# Fitting an antibody to a DUF1508 protein

How can an antibody grip a surface where charged and oily side chains sit side by side? Covering the oily ones is favorable, but stripping water from a charge is costly. Our target, a DUF1508 domain-containing protein from Hyphomicrobiales, poses this problem. Every structure and binding outcome here is a computer prediction, not a measurement.

Target: MVSMIVFKPNPHALRVTPSAKEPGRFDWSIARDGVVVRQSVRSFGSEGASEADGDVAFREITARWQSAR

Starting antibody Fv: VH: EVQLVQSGAEVKKPGSSVKVSCKASGYTSSSVRISWVRQAPGQGLEWMGVIIPSSGSTNYAQKFQGRVTITADESTSTAYMELSSLRSEDTAVYYCARREGIESQALAYWGQGTLVTVSS VL: NFMLTQPHSVSESPGKTVTISCTRSSGSITIYYVQWYQQRPGSAPTTVIYEYDKRASGVPDRFSGSIDSSSNSASLTISGLKTEDEADYYCQSLESFFGPIVFGGGTKLTVL

Co-folded model of the target and the binder:
């Protein structure tokens, strides 16, 4: 196979979605190259609270991934 | 195509408040974020805060905490920014800008700007 | 709590190439994307580059973006300069997804 490989400095993406188990609350997940590699263990009362918690995990998993390369 | 149309220019006295509106057209989702960004004459861009219209969640820059209130009316696709206790240094063009969701980190669409002049 | 530092101004002749730098003062530039906005006098900013190196719709391919993790910086490069490229250019990144959006101080590009 001959193709251009474009390196992403950070392949992770944070997503916040309504919680299926707890209506009115929000979960987060982190994907690496489109595959979920981490999820919240609790739900949150607002999108902002969920994003804040997920953002901490996002920075942490990204830093570890960059160190292991 | 998304367009953001803001309310017209305002002249205000020190100590008063201003409320600027930003009406969006086009697709709206739960992930959309509206930020407010200002620019004093001859100066750079300064972020003031953000709202997620679908939930009303907000976050404000520390500099404006206590003076800024950002709200949204999803039924009219309109966001509002109110700045209180105005001073002359609040004279600026105020922009609303739209971010498409958490995965998009760019302010993809900008309103035309609203000049607010604070003078005695 | 970081700054994005840009040169105050840059200038170059038509047809030449200019590069505008954007240096992040703390935290790695590789964690959150860098965007670039163009602002002409009297107009709102418009996106020219997003996600480090992707051109916004309608932006000519002579505009390009890059990052350099060793200097913790991003760059906007404009080749084949035209007089219509005269504008202020701002880089932007995030402190957090729902937190502050941070802009560079802006660079005035003059095409002489």
């Amino acid at each position: 196979m001959v193709s251009m490989i474009v390196f992403k400095p950070n392949p992770h993406a944070l997503r916040v979605t309504p919680s299926a188990k707890e209506p009115g609350r929000f979960d987060w997940s982190i994907a690496r190259d489109g595959v979920v590699v981490r999820q919240s263990v609790r739900s949150f009362g607002s999108e902002g609270a969920s994003e804040a918690d997920g953002d901490v995990a996002f920075r942490e998993i990204t830093a570890r991934w960059q160190s292991a390369r | 195509e998304v367009q953001l149309v803001q309310s017209g220019a305002e002249v205000k006295k020190p100590g008063s408040s201003v409320k600027v509106s930003c009406k969006a057209s086009g697709y709206t989702s739960s992930s959309v974020r509206i930020s407010w960004v200002r620019q004093a004459p001859g100066q750079g861009l300064e972020w003031m805060g953000v709202i997620i219209p679908s939930s009303g969640s907000t976050n404000y820059a520390q500099k404006f905490q206590g003076r800024v209130t950002i709200t949204a009316d999803e039924s009219t696709s309109t966001a509002y920014m109110e700045l209180s206790s105005l001073r002359s240094e609040d004279t600026a063009v105020y922009y609303c800008a739209r971010r498409e969701g958490i995965e998009s980190q760019a302010l993809a669409y900008w309103g035309q700007g609203t000049l607010v002049t604070v003078s005695s | 709590n970081f700054m994005l530092t840009q040169p105050h101004s840059v200038s170059e002749s038509p047809g030449k190439t200019v590069t505008i730098s954007c240096t992040r003062s703390s935290g790695s530039i590789t964690i959150y994307y860098v965007q670039w906005y163009q602002q002409r006098p009297g107009s709102a900013p418009t996106t020219v580059i997003y996600e480090y190196d992707k051109r916004a719709s309608g932006v000519p391919d002579r505009f390009s973006g890059s990052i350099d993790s060793s200097s913790n910086s991003a760059s906007l490069t404009i080749s084949g300069l035209k007089t219509e490229d005269e504008a202020d250019y701002y880089c932007q990144s995030l402190e957090s997804f729902f937190g502050p959006i941070v802009f560079g101080g802006g660079t005035k590009l003059t095409v002489l």

Numbering runs sequentially along each chain. Each mutant is built on the incumbent, the best design so far, and its substitutions carry forward only if it wins.

## Heavy-chain S55R with light-chain F98K

Problem: Heavy-chain Ser55 hydrogen-bonds to target Glu47, and light-chain Phe98 rests against target Gly48 and Glu51. Consider S55R/F98K. Does it raise, lower, or preserve binding?

Solution: It lowers predicted binding sharply, leaving no reliable pose. Nearby acids evidently do not guarantee a welcome for positive charges.

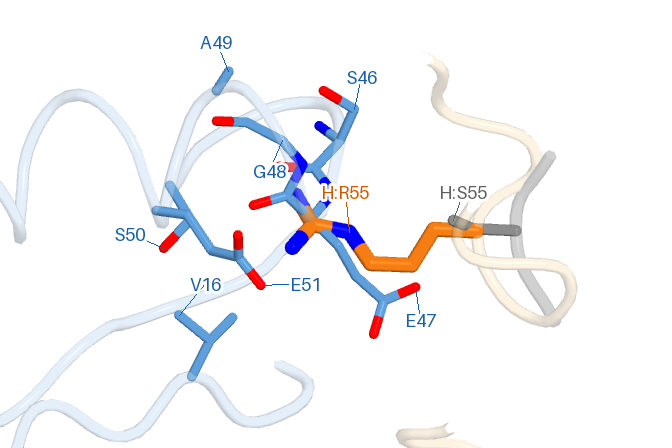
Heavy-chain S55R, overlaid on the earlier pose, with the old side chain gray, the new orange, and target residues including Glu47 and Glu51 blue. These views use one predicted model apiece and draw its polar contacts as dashes; the description keeps to bonds found in a majority of the models.

## Heavy-chain I102K with light-chain S96G

Problem: Heavy-chain Ile102 contacts target Leu14 and Glu51, while light-chain Ser96 grazes target Asp55 and Arg59. Following I102K/S96G, how does binding compare with the incumbent's?

Solution: It is predicted to be far worse, with no trustworthy placement. Burying lysine or loosening a loop with glycine could be responsible.

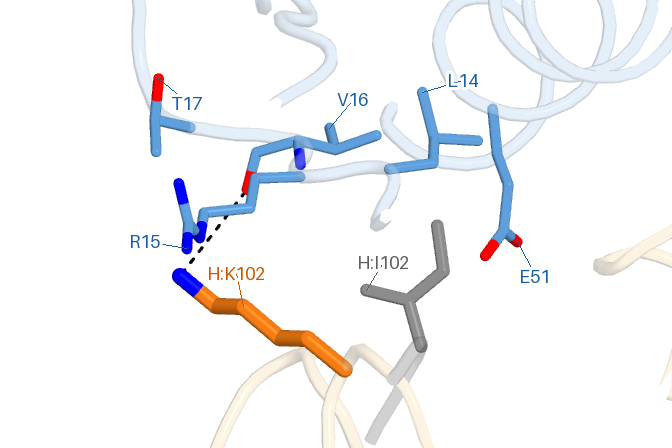
Heavy-chain I102K near target Leu14, Arg15 and Glu51.

## Heavy-chain S30R with light-chain F97W

Problem: Heavy-chain Ser30 brushes target Glu47, and light-chain Phe97 lies against target Leu14, Asp55 and Phe58. Were the binder to carry S30R/F97W, how would it fare?

Solution: Likely worse. The arginine finds no lasting partner. The tryptophan reaches target Ala13 and new hydrogen bonds form elsewhere, but heavy-chain Ile102 loses its packing, perhaps displaced by the larger ring.

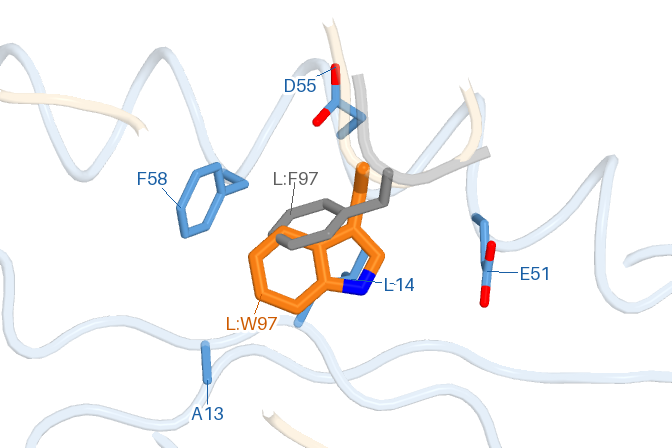
Light-chain F97W near target Ala13, Leu14 and Phe58.

## Heavy-chain S57V with light-chain I31N

Problem: Heavy-chain Ser57 skims target Ser46 through Gly48. Light-chain Ile31 touches target Phe58 and makes a backbone hydrogen bond to Asn10. Good or bad for binding: S57V/I31N?

Solution: Very bad, the prediction says, and the pose is uncertain. A polar asparagine may suit the target's aromatic ring poorly, though valine could share the blame.

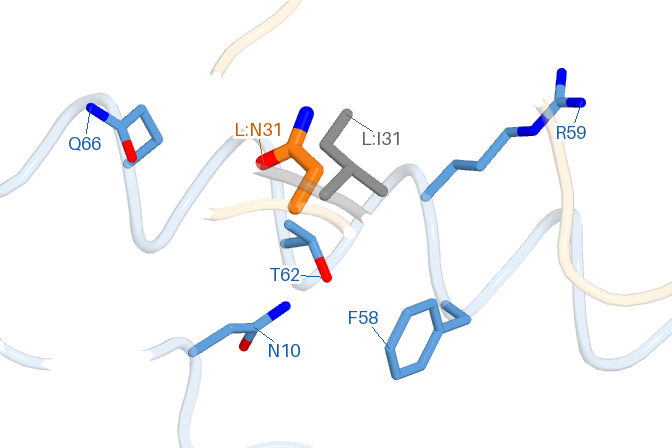
Light-chain I31N near target Asn10 and Phe58.

## Heavy-chain S55R with light-chain T30A

Problem: Heavy-chain Ser55 hydrogen-bonds to target Glu47. Light-chain Thr30 touches target Pro9 and hydrogen-bonds to Gln66. Does S55R/T30A gain affinity?

Solution: No, it reduces predicted affinity, and no dependable pose emerges. Both substitutions remove hydroxyl groups, so lost hydrogen bonds are a plausible cause.

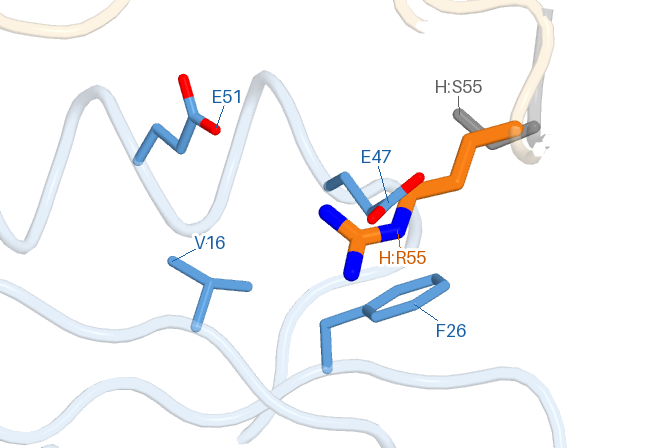
Heavy-chain S55R, overlaid on the earlier pose, near target Glu47 and Glu51.

## Heavy-chain S29D/S30T

Problem: In CDR-H1, Ser29 makes no lasting contact and Ser30 only brushes target Glu47. Does S29D/S30T compromise binding?

Solution: Yes, modelled binding suffers. The contacts at both positions are unchanged and do not explain why.

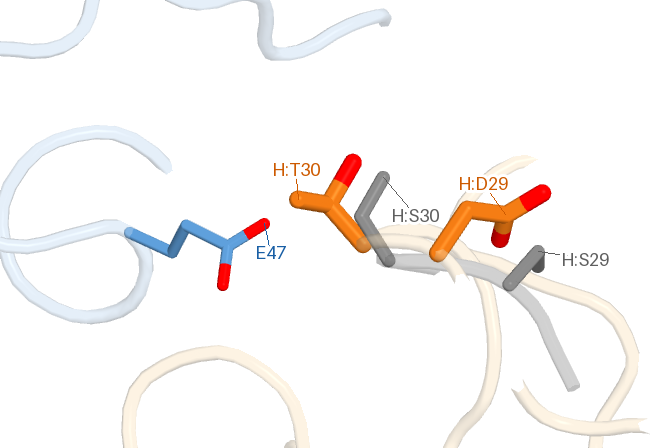
Heavy-chain S29D/S30T with target Glu47.

## Heavy-chain R33Q/I52V

Problem: Heavy-chain Arg33 forms a salt bridge with target Glu51, and heavy-chain Ile52 leans on target Glu47. Consider R33Q/I52V. Does binding rise, fall, or hold?

Solution: Predicted binding falls steeply, without a credible pose. Neutral glutamine cannot keep the salt bridge, a likely cost, and the shorter valine may contribute.

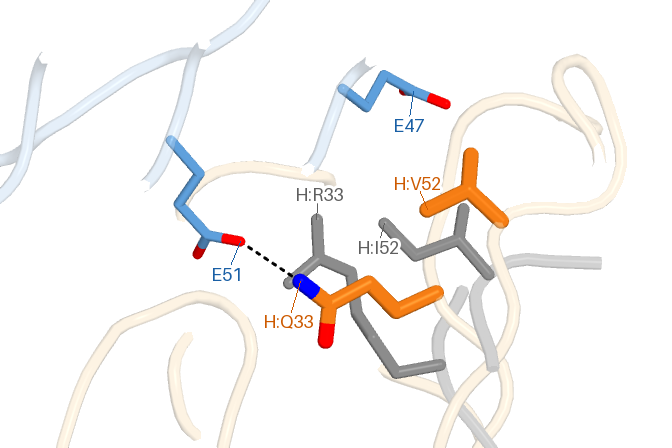
Heavy-chain R33Q/I52V near target Glu47 and Glu51.

## Heavy-chain S57D/E103Q

Problem: Heavy-chain Ser57 skims target Ser46 through Gly48, and Glu103 in CDR-H3 scarcely reaches target Leu14 and Arg15. Following S57D/E103Q, how does the binder compare?

Solution: It is predicted to bind better and becomes the incumbent. The aspartate hydrogen-bonds to the backbone of target Glu47 and Gly48. The glutamine meets target Ala13 and bonds to the Leu14 backbone, while heavy-chain Ile102 gains target Val16. Aspartate may suit the exposed amides where a target helix begins, but either substitution could drive the gain.

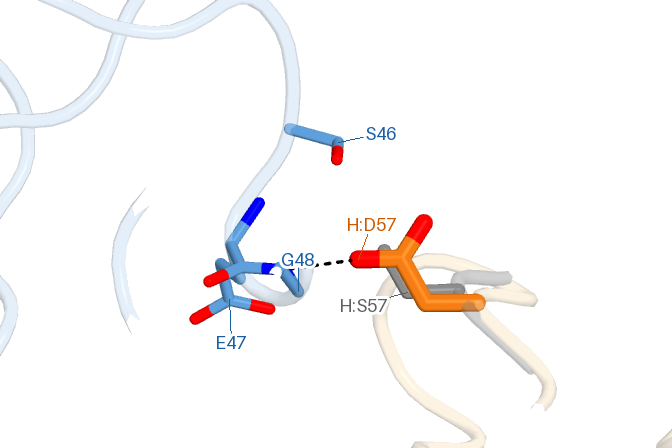
Heavy-chain S57D near target Ser46, Glu47 and Gly48.

## Heavy-chain D57T with light-chain F97L

Problem: Heavy-chain Asp57 now holds that backbone, and light-chain Phe97 contacts target Leu14, Glu51, Asp55 and Phe58. Were the binder to carry D57T/F97L, how would it fare?

Solution: Likely worse than the incumbent. Threonine loses the backbone bonds, and leucine keeps most of the ring's contacts but misses target Glu51. Either loss may matter.

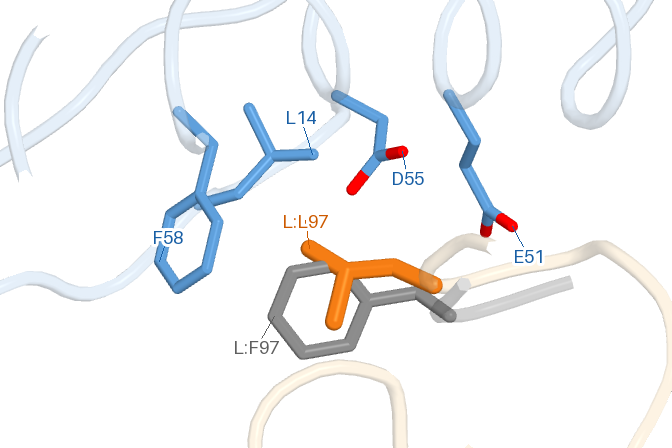
Light-chain F97L near target Leu14, Glu51 and Phe58.

## Heavy-chain I102L/Q103T

Problem: Heavy-chain Ile102 covers target Leu14 through Val16 and Glu51, while heavy-chain Gln103 engages target Ala13 and Leu14. Good or bad for binding: I102L/Q103T?

Solution: Very bad, as modelled. Leucine leaves target Leu14 and threonine loses the bond to its backbone. A new salt bridge from heavy-chain Arg99 to target Glu51 fails to compensate, suggesting that exact fit along this strand matters.

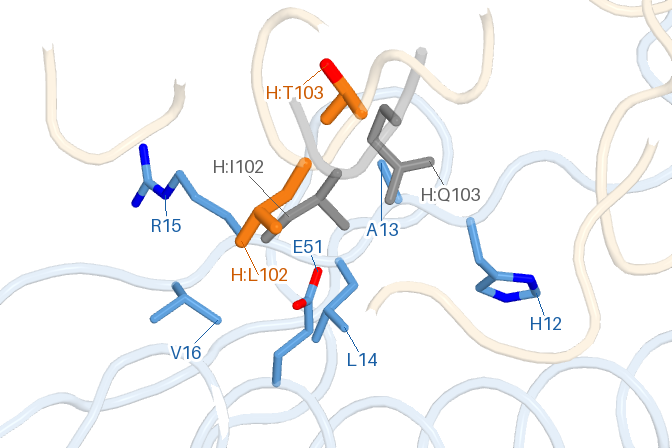
Heavy-chain I102L/Q103T near target Ala13, Leu14 and Val16.

## Light-chain S96K

Problem: Ser96 in CDR-L3 grazes target Asp55 and Arg59. Is S96K a gain-of-affinity substitution?

Solution: Yes, predicted affinity improves, and this mutant becomes the incumbent. Lysine still only grazes that pair. Light-chain Ile67 gains target Phe7, while light-chain Phe98 loses its packing. These contacts explain little, though longer-range attraction to the target's acids may help.

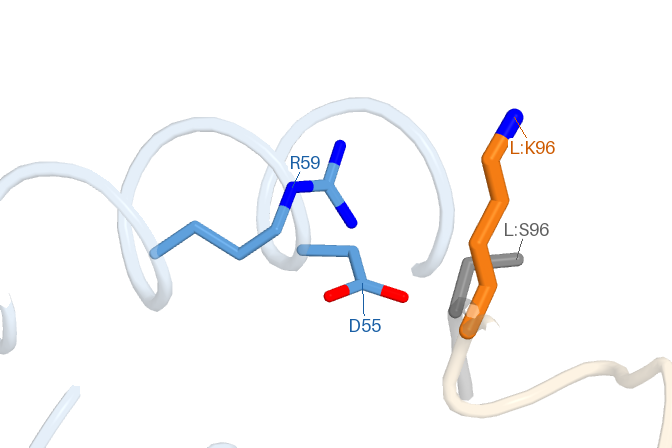
Light-chain S96K near target Asp55 and Arg59.

## Heavy-chain D57E with light-chain Y32F

Problem: Heavy-chain Asp57 bonds to the target's Gly48 backbone. Light-chain Tyr32 hydrogen-bonds to target Asp55 and Arg59 and lies against Phe58 and Arg59. Does D57E/Y32F compromise binding?

Solution: Yes, severely in the prediction. Glutamate keeps the backbone bond and adds one to target Ser46, whereas phenylalanine retains only target Phe58, which light-chain Ile31 releases. The missing hydroxyl is the likelier culprit, although it is not tested alone.

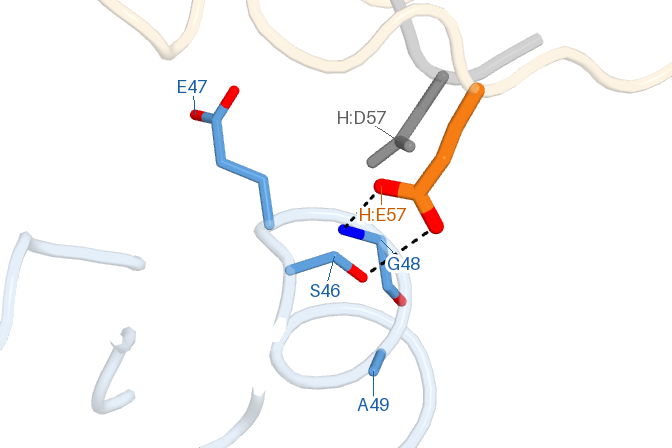
Heavy-chain D57E near target Ser46 and Gly48.

## Heavy-chain I102Y with light-chain T30K

Problem: Heavy-chain Ile102 contacts target Leu14, Val16 and Glu51. Light-chain Thr30 now touches target Phe7 and bonds to Gln66. Consider I102Y/T30K. Does it raise, lower, or preserve binding?

Solution: It greatly lowers computed binding. Tyrosine hydrogen-bonds to target Glu47 but abandons Leu14, and lysine touches target Pro9 and Gln66 without the hydrogen bond. Both may be too large for the original fit.

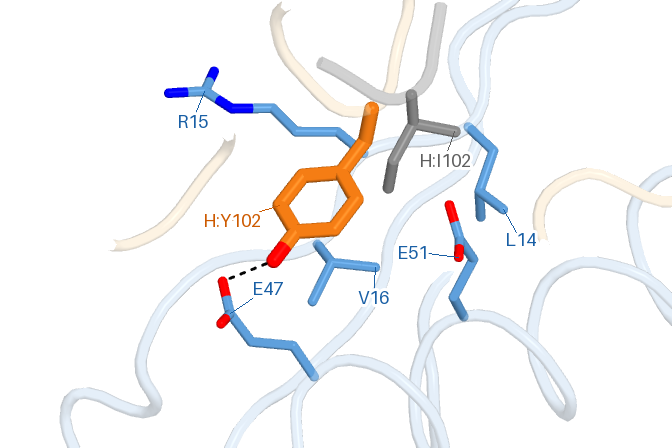
Heavy-chain I102Y near target Leu14, Val16 and Glu47.

## Heavy-chain S31Y with light-chain T30W

Problem: Heavy-chain Ser31 has no regular partner, and light-chain Thr30 engages target Phe7 and Gln66. Following S31Y/T30W, how does the binder compare?

Solution: It is expected to bind far worse. Yet tyrosine reaches target Val16 and Glu47, while tryptophan spreads over target Phe7 through Pro9 and gains a backbone bond to Asn10. The hydrogen bond to target Gln66 disappears, which may matter more than the added coverage.

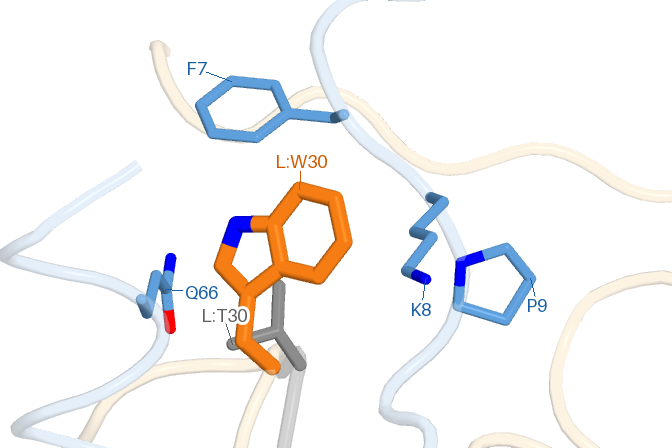
Light-chain T30W near target Phe7, Pro9 and Gln66.

## Heavy-chain S30T/I52R

Problem: Heavy-chain Ser30 now lacks a lasting contact, and Ile52 in CDR-H2 hardly meets target Glu47 and Glu51. Were the binder to carry S30T/I52R, how would it fare?

Solution: Likely better, and it replaces the incumbent. Arginine forms a salt bridge with target Glu51, although some contacts lapse, including the backbone bond made by heavy-chain Asp57. Threonine stays unengaged, so arginine is the probable but unproven source of the gain.

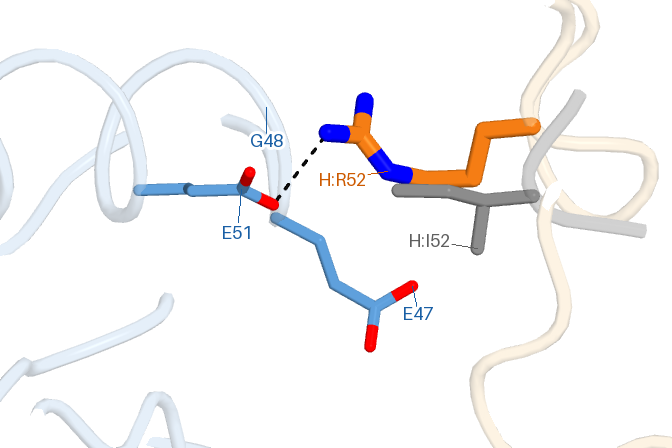
Heavy-chain I52R near target Glu47 and Glu51.

## What does this target want?

The best design carries heavy-chain S30T/I52R/S57D/E103Q and light-chain S96K. It is predicted to bind far better than the start, with a confidently modelled interface.

Final design: VH: EVQLVQSGAEVKKPGSSVKVSCKASGYTSTSVRISWVRQAPGQGLEWMGVIRPSSGDTNYAQKFQGRVTITADESTSTAYMELSSLRSEDTAVYYCARREGIQSQALAYWGQGTLVTVSS VL: NFMLTQPHSVSESPGKTVTISCTRSSGSITIYYVQWYQQRPGSAPTTVIYEYDKRASGVPDRFSGSIDSSSNSASLTISGLKTEDEADYYCQSLEKFFGPIVFGGGTKLTVL

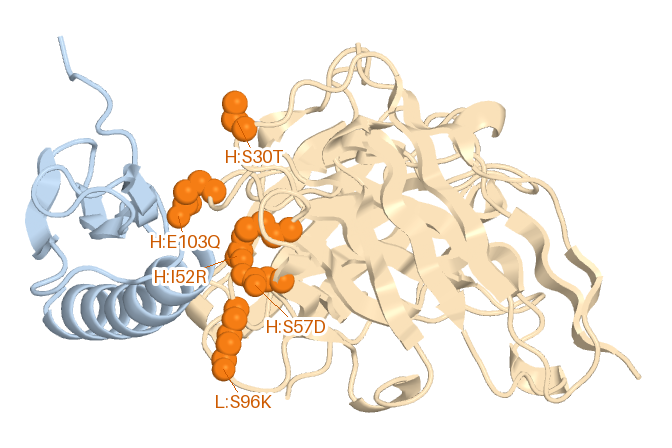
The final complex, with the target pale blue, the binder pale orange and the changed side chains as orange spheres.

The predictions favor precisely placed positive charge: heavy-chain Arg33 and Arg52 both pair with target Glu51. Light-chain Lys96 also helps, despite ending up near the like-charged target Arg59.

They favor fitted hydrophobic side chains over target Leu14, Val16 and Phe58, supplied by heavy-chain Ile102 and light-chain Ile31 and Phe97. Around these, hydroxyl-bearing residues provide hydrogen bonds: heavy-chain Ser54 to target Glu47, light-chain Thr30 to target Gln66, and light-chain Tyr32 to target Asp55 and Arg59. Heavy-chain Asp57 and Gln103 are favored as a pair, though their backbone bonds do not persist.

They discourage arginine at heavy-chain 55, reshaping heavy-chain Ile102 or light-chain Phe97, and removing the hydroxyls of light-chain Thr30 or Tyr32. Because each warning comes from paired substitutions, the blame on any single position remains an inference.